User: How can a small protein grip a site where an exposed strand edge, with polar backbone and basic side chains, lies beside nonpolar groups? The target is a DUF1636 domain-containing protein from Paracoccus.

Target sequence: MRVRLTLPPDVRADALADALTDALTDALAGLPVQLCRAGLQAAGAKPVLMAMQAERRASYLFHGLAVTDVGDIAATLRAYLDAPGGWITDARTCGRLRLCLKTRIPAG

Starting minibinder: SRLIEAALREADDMIRNFQGYEVKEIVLAEQLGDRVILILRISSGEYYVSLYSARLGKAAIEITEDTLEEARRAARRFVANN

Folding the sequences together gives this model.
Amino acid sequence: MRVRLTLPPDVRADALADALTDALTDALAGLPVQLCRAGLQAAGAKPVLMAMQAERRASYLFHGLAVTDVGDIAATLRAYLDAPGGWITDARTCGRLRLCLKTRIPAG
Amino acid sequence: SRLIEAALREADDMIRNFQGYEVKEIVLAEQLGDRVILILRISSGEYYVSLYSARLGKAAIEITEDTLEEARRAARRFVANN
Repeated sequence: MRVRLTLPPDVRADALADALTDALTDALAGLPVQLCRAGLQAAGAKPVLMAMQAERRASYLFHGLAVTDVGDIAATLRAYLDAPGGWITDARTCGRLRLCLKTRIPAG
Repeated sequence: SRLIEAALREADDMIRNFQGYEVKEIVLAEQLGDRVILILRISSGEYYVSLYSARLGKAAIEITEDTLEEARRAARRFVANN
């Protein structure tokens, strides 16, 4: 199983994508995570959007993210990996991402 | 109804334990067959919207909107698409 982090392809996400790429080769090395740049469809959402998904796990859409959120994104990714089915019930370690949740959809 | 109560419990869990907010007002809580549509005003001033499914035992989708108008539009969309 691999967690997919998806950022939009537009330039406004470049700084965050670069920071996450660095984190995935450093502090998050070895985690089963892949960063993708693809079209995200979310009407009215504030840039930058990020989806966090895996097969047979819950899907999360976050919005309003900034490059300074990389640490909280990392913490949220660890909570997602630890949570059964990706269903985070206690988000106290997720920092600012608690405020950035736009959408949650259960597995299946 | 029991289904509305189940939907409200799940919504309360998300709002309190994920987002760190509290429900301030139940704007809409309506059972539609085996599903429940919710609009809840939360302590941030935003609106939680969800479509709860008895088949899944959880919300099929949950979203947060900034205004009541956006929340009502999202609720209509959820009902139409699910």

Reply: It has to replace the hydrogen bonds that water supplies while covering the nonpolar surface. The starting design lays its fourth strand along target residues 102 to 106, with its first helix alongside. All structures and binding effects here are model predictions, and experiments might show otherwise.

User: Binder Phe18, in that helix, nestles among target Tyr60, Phe62, Ile88, Ala91, Arg98 and Leu101. What does F18L do?

Reply: The swap is predicted to be severely damaging. The mutant cannot be placed reliably on the target, so its contacts are unknown. Leucine may be a poor match for a pocket that holds a broad, flat ring.

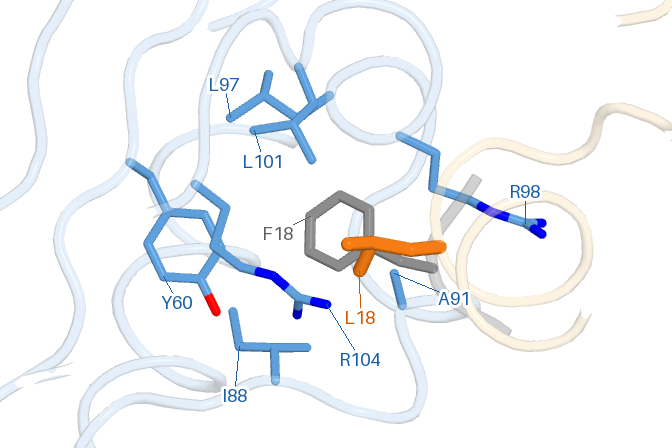
F18L is shown near target Tyr60, Ile88, Ala91, Arg98 and Leu101, with the old side chain gray, the new one orange and target residues blue. Here and below, any dashes link polar atoms that lie close in one sampled model; only those that persist from model to model count as bonds in the text.

User: On the strand, binder Glu65 forms a salt bridge with target Lys102. What about E65Q?

Reply: Predicted binding is reduced. Glutamine keeps a hydrogen bond to the lysine but has no charge, though that difference alone may not explain the drop.

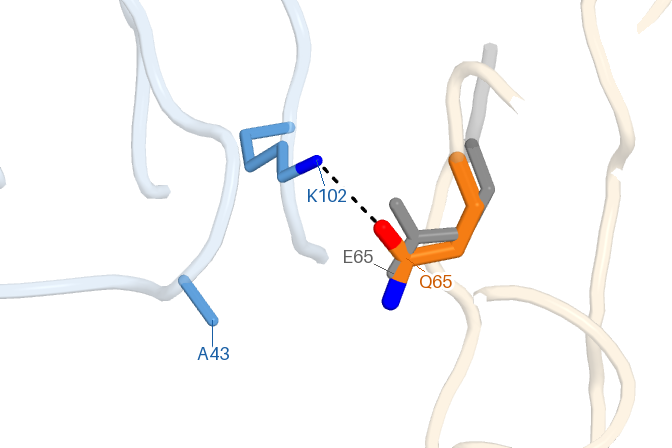
E65Q is shown with target Ala43 and Lys102.

User: Binder Ile61 rests against target Thr103 and Ile105. How does I61Y fare?

Reply: Predicted affinity is much lower. Tyrosine finds no lasting contact, although the binder's Glu62 backbone gains a hydrogen bond to target Thr103. Isoleucine's compact, branched shape probably suits this spot better.

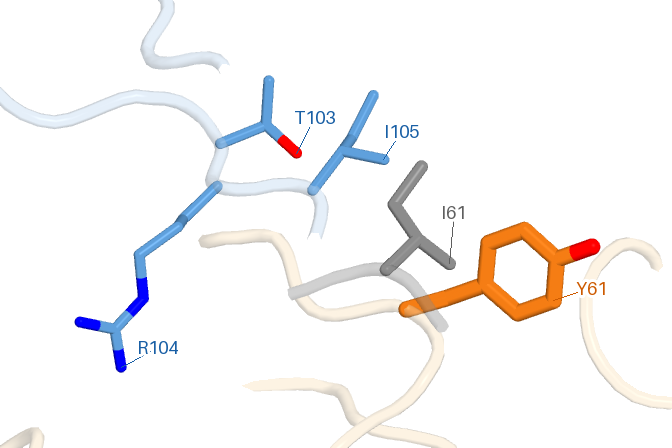
I61Y is shown with target Thr103, Arg104 and Ile105.

User: Binder Ala60 only grazes target Ile105 and Pro106. And A60K?

Reply: It is computed to be strongly unfavorable. Lysine grazes the same residues, so the contacts offer no explanation.

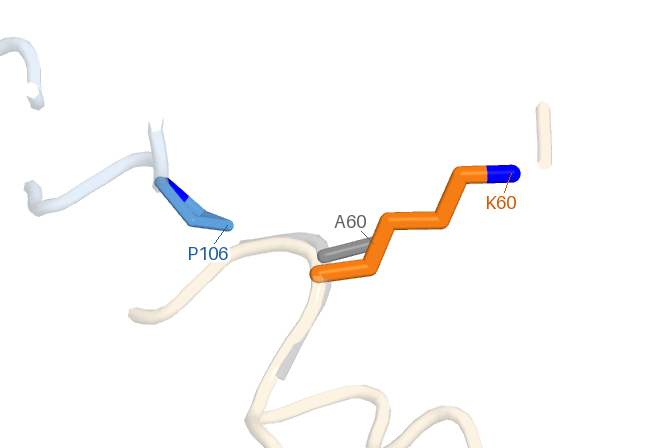
A60K is shown with target Pro106.

User: Binder Glu62 pairs backbones with target Arg104 and also forms a salt bridge to it. What happens with E62Y?

Reply: This mutant is inferior by the score. Tyrosine lies against target Leu101, Thr103 and Arg104, but both polar links disappear, and binder Ile61 loses target Thr103. The added packing apparently cannot repay the disrupted strand pairing.

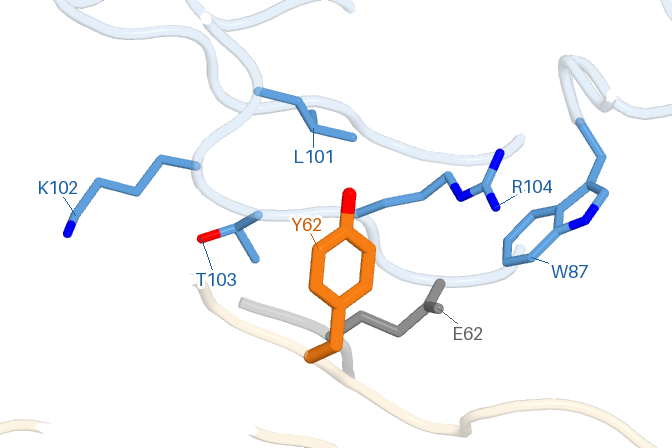
E62Y is shown with target Trp87, Leu101, Lys102, Thr103 and Arg104.

User: Back at binder Ile61, beside target Thr103 and Ile105, what does I61P give?

Reply: Predicted binding is reduced, though less than with tyrosine. Proline also fails to keep hold of the target, while binder Ala60 settles against target Pro106. Both swaps give up isoleucine's packing, the likely common cause.

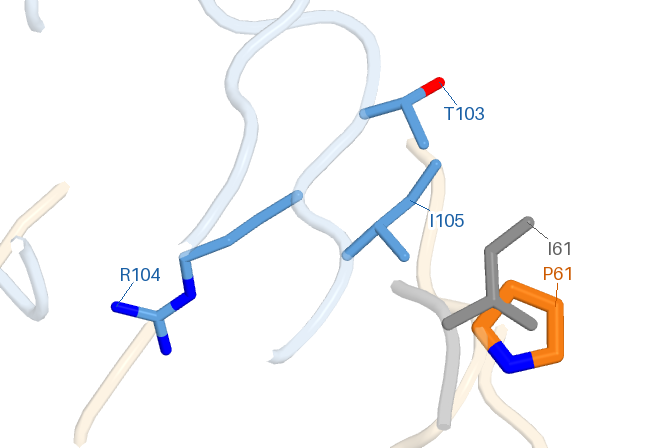
I61P is shown with target Thr103, Arg104 and Ile105.

User: Binder Lys58 lies against target Trp87 and Pro106. How about K58Y?

Reply: It is predicted to be highly damaging, leaving no dependable binding arrangement. Lysine's flexible hydrocarbon stem may fit against those rings in a way that rigid tyrosine cannot.

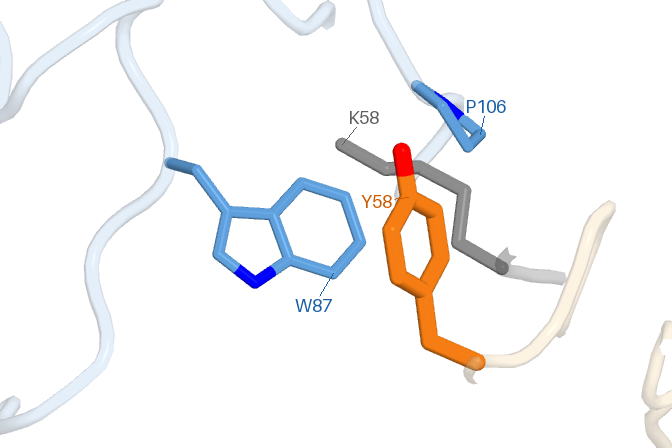
K58Y is shown with target Trp87 and Pro106.

User: Binder Ala59 just brushes target Pro106. What comes of A59P?

Reply: Predicted binding is improved, and this mutant becomes the current lead. Proline meets target Trp87. Its ring plausibly suits the aromatic surface, and it may also stiffen the binder's backbone.

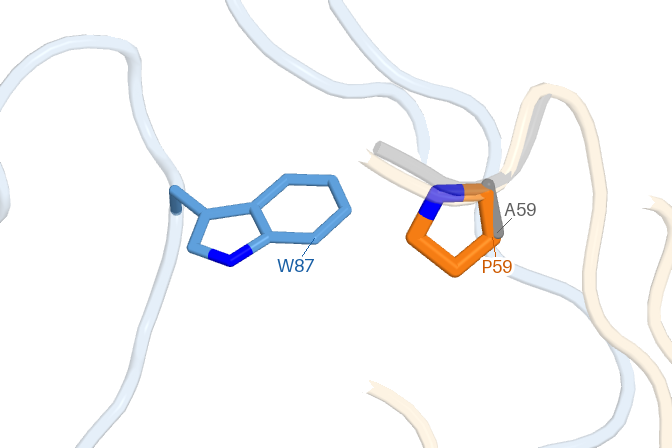
A59P is shown with target Trp87.

User: Binder Glu62 bonds to and leans against target Arg104, while binder Thr64 uses its backbone to bond to target Lys102. What about E62D+T64G?

Reply: The pair is computed to be very unfavorable against the current lead. The hydrogen bonds and salt bridge survive, but aspartate loses the packing against Arg104. Binder Ile63 shifts from target Thr103 to Lys102, and binder Phe18 loses target Phe62. Binder Glu46 gains a salt bridge to target Lys46, and binder Glu65 reaches target Gly44. A shorter acid or a floppier strand could be responsible, but the two effects cannot be separated.

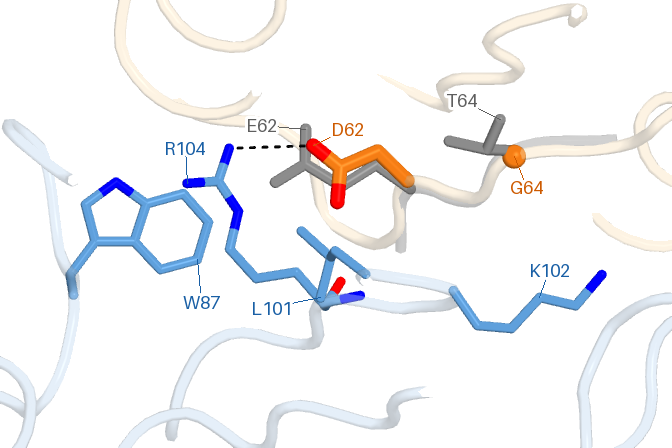
E62D+T64G is shown with target Trp87, Leu101, Lys102 and Arg104.

User: In the current lead, binder Ile63 touches target Thr103. What does I63T do?

Reply: Predicted affinity is much higher, making this the current lead. Threonine keeps that contact and adds hydrogen bonds to Thr103 and the backbone of target Lys102. It probably works by retaining a branched, strand-friendly shape while offering a hydroxyl to polar neighbors.

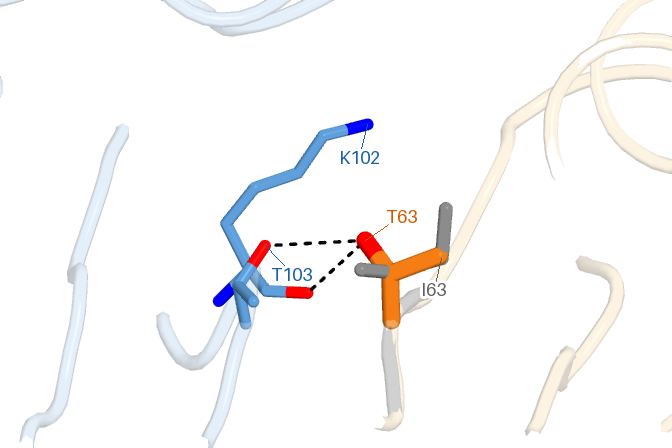
I63T is shown with target Lys102 and Thr103.

User: The backbone of binder Asn17 hydrogen-bonds to target Arg98. And N17S?

Reply: The swap is computed to be unfavorable. Serine keeps the same bond, so the contacts leave the loss unexplained.

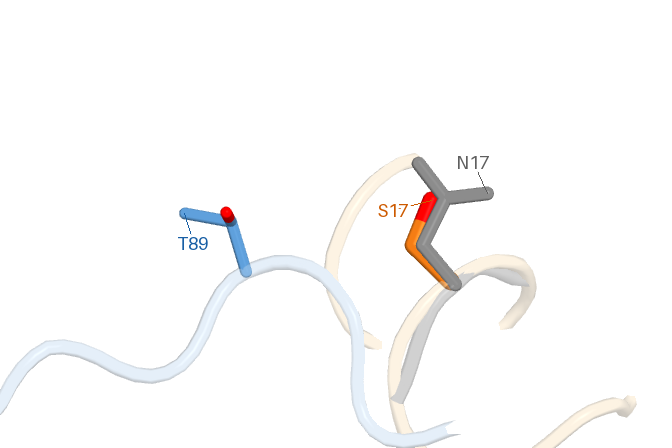
N17S is shown with target Thr89.

User: Binder Gln19 skims target Arg98, Leu99 and Leu101, and binder Tyr21, in a loop, sits against Leu99. How does Q19Y+Y21L fare?

Reply: Together they are predicted to be advantageous, and both enter the current lead. Binder Tyr19 covers target Leu101 and hydrogen-bonds to its backbone. Binder Leu21 makes no persistent contact, and binder Met14 loses Leu101. The tyrosine's dual role is a plausible reason, but neither swap is tested alone.

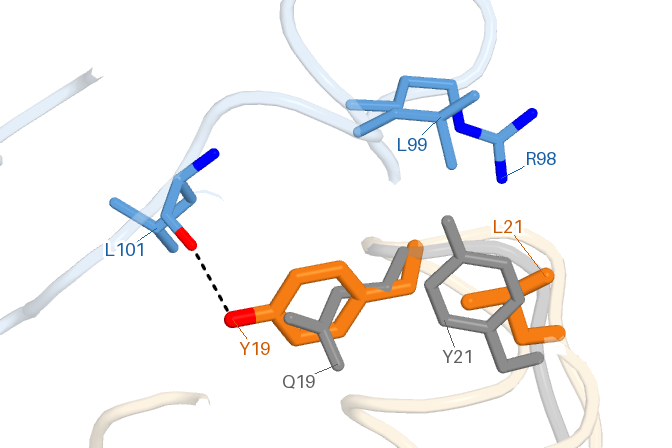
Q19Y+Y21L is shown with target Arg98, Leu99 and Leu101.

User: Binder Glu65 still has its salt bridge to target Lys102. What about E65M?

Reply: Predicted binding is essentially unchanged, and the current lead keeps glutamate. Methionine only brushes target Ala43 and Lys102, so the bridge seems dispensable in this design. The contacts do not say why glutamine fared worse in the starting one.

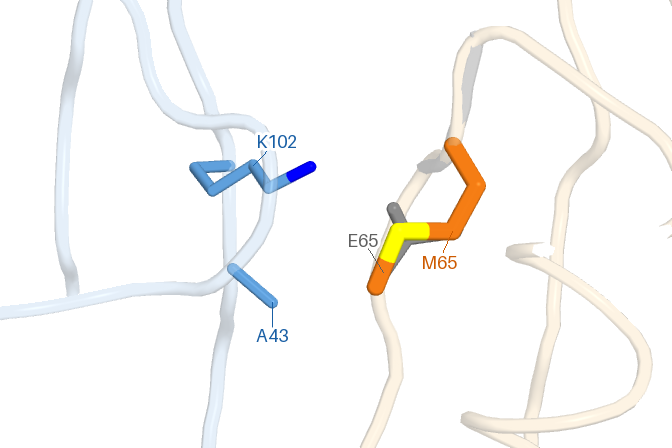
E65M is shown with target Ala43 and Lys102.

User: Binder Tyr19 both covers target Leu101 and bonds to its backbone. What happens with Y19W?

Reply: By the score, this mutant is far inferior. Tryptophan still touches Leu101, but bonds to the backbone of target Arg98 instead. The exact placement of tyrosine's hydroxyl, or its smaller ring, probably matters.

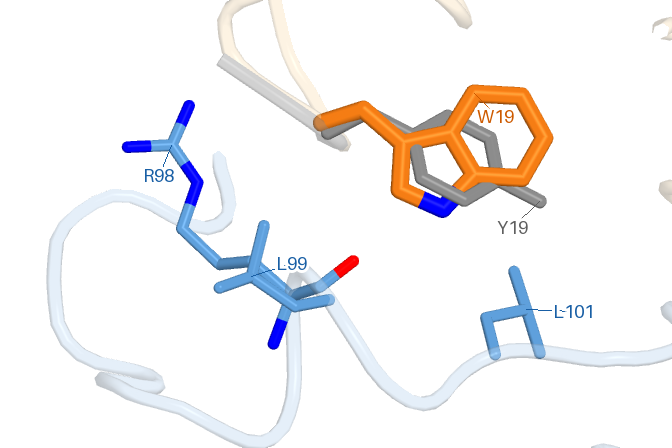
Y19W is shown with target Arg98, Leu99 and Leu101.

User: Binder Met14 leans on target Arg104. How about M14F?

Reply: It is predicted to be tolerated, with no clear gain, so methionine stays. Phenylalanine touches both Arg104 and target Leu101, suggesting that this spot accepts different nonpolar shapes without rewarding extra contact.

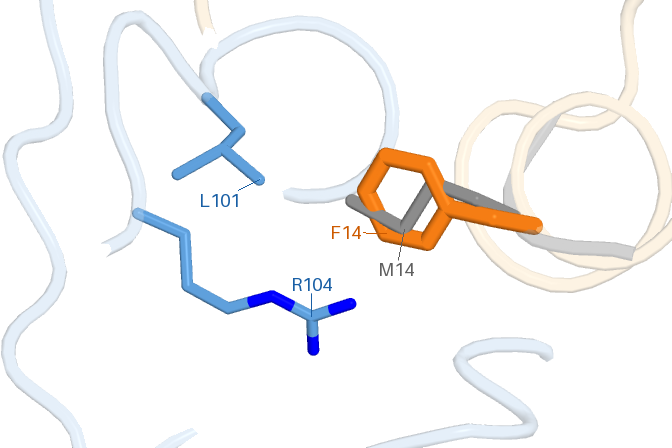
M14F is shown with target Leu101 and Arg104.

User: Binder Phe18 now sits among target Tyr60, Ile88, Ala91, Arg98 and Leu101. What does F18V give?

Reply: Predicted affinity is lower. Valine keeps the backbone bond to Arg98 but trades the pocket for target Thr89. Binder Met14 also moves from target Arg104 to Thr89, and binder Tyr19 loses its bond to Leu101. The ring likely positions this whole stretch of helix, since neither aliphatic replacement matches it.

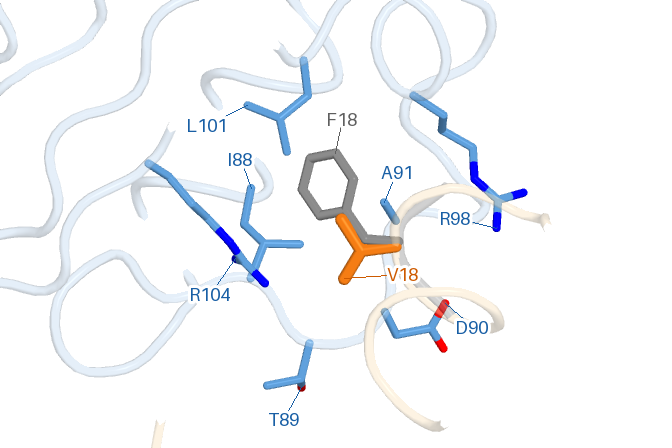
F18V is shown with target Ile88, Thr89, Ala91, Arg98, Leu101 and Arg104.

User: Which design is best overall?

Reply: The one carrying Q19Y+Y21L+A59P+I63T. It is far superior to the start by the score, and its interface is modelled with confidence.

Final sequence: SRLIEAALREADDMIRNFYGLEVKEIVLAEQLGDRVILILRISSGEYYVSLYSARLGKPAIETTEDTLEEARRAARRFVANN

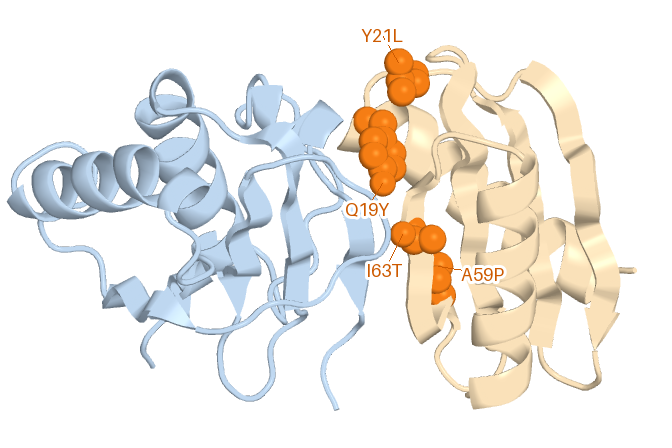
The whole final complex is shown with the target pale blue, the binder pale orange and side chains that differ from the start as orange spheres.

User: What does this target want from a binder?

Reply: On the binder's helix, the predictions favor Phe18 filling the pocket around target Tyr60, Ile88 and Leu101, with Tyr19 bonding to Leu101's backbone and asparagine kept at 17. On its strand, they favor slender Lys58 and cyclic Pro59 against target Trp87, and branched Ile61 against target Thr103 and Ile105. Binder Glu62 and Thr64 pair with the backbones of target Arg104 and Lys102, and between them Thr63 supplies a small, hydrogen-bonding side chain. Binder positions 14 and 65 allow some latitude, although glutamine at 65 is disfavored.

The predictions argue against leucine or valine at binder position 18, tryptophan at 19, tyrosine at 58, 61 or 62, proline at 61, lysine at 60, and trimming 62 and 64 together.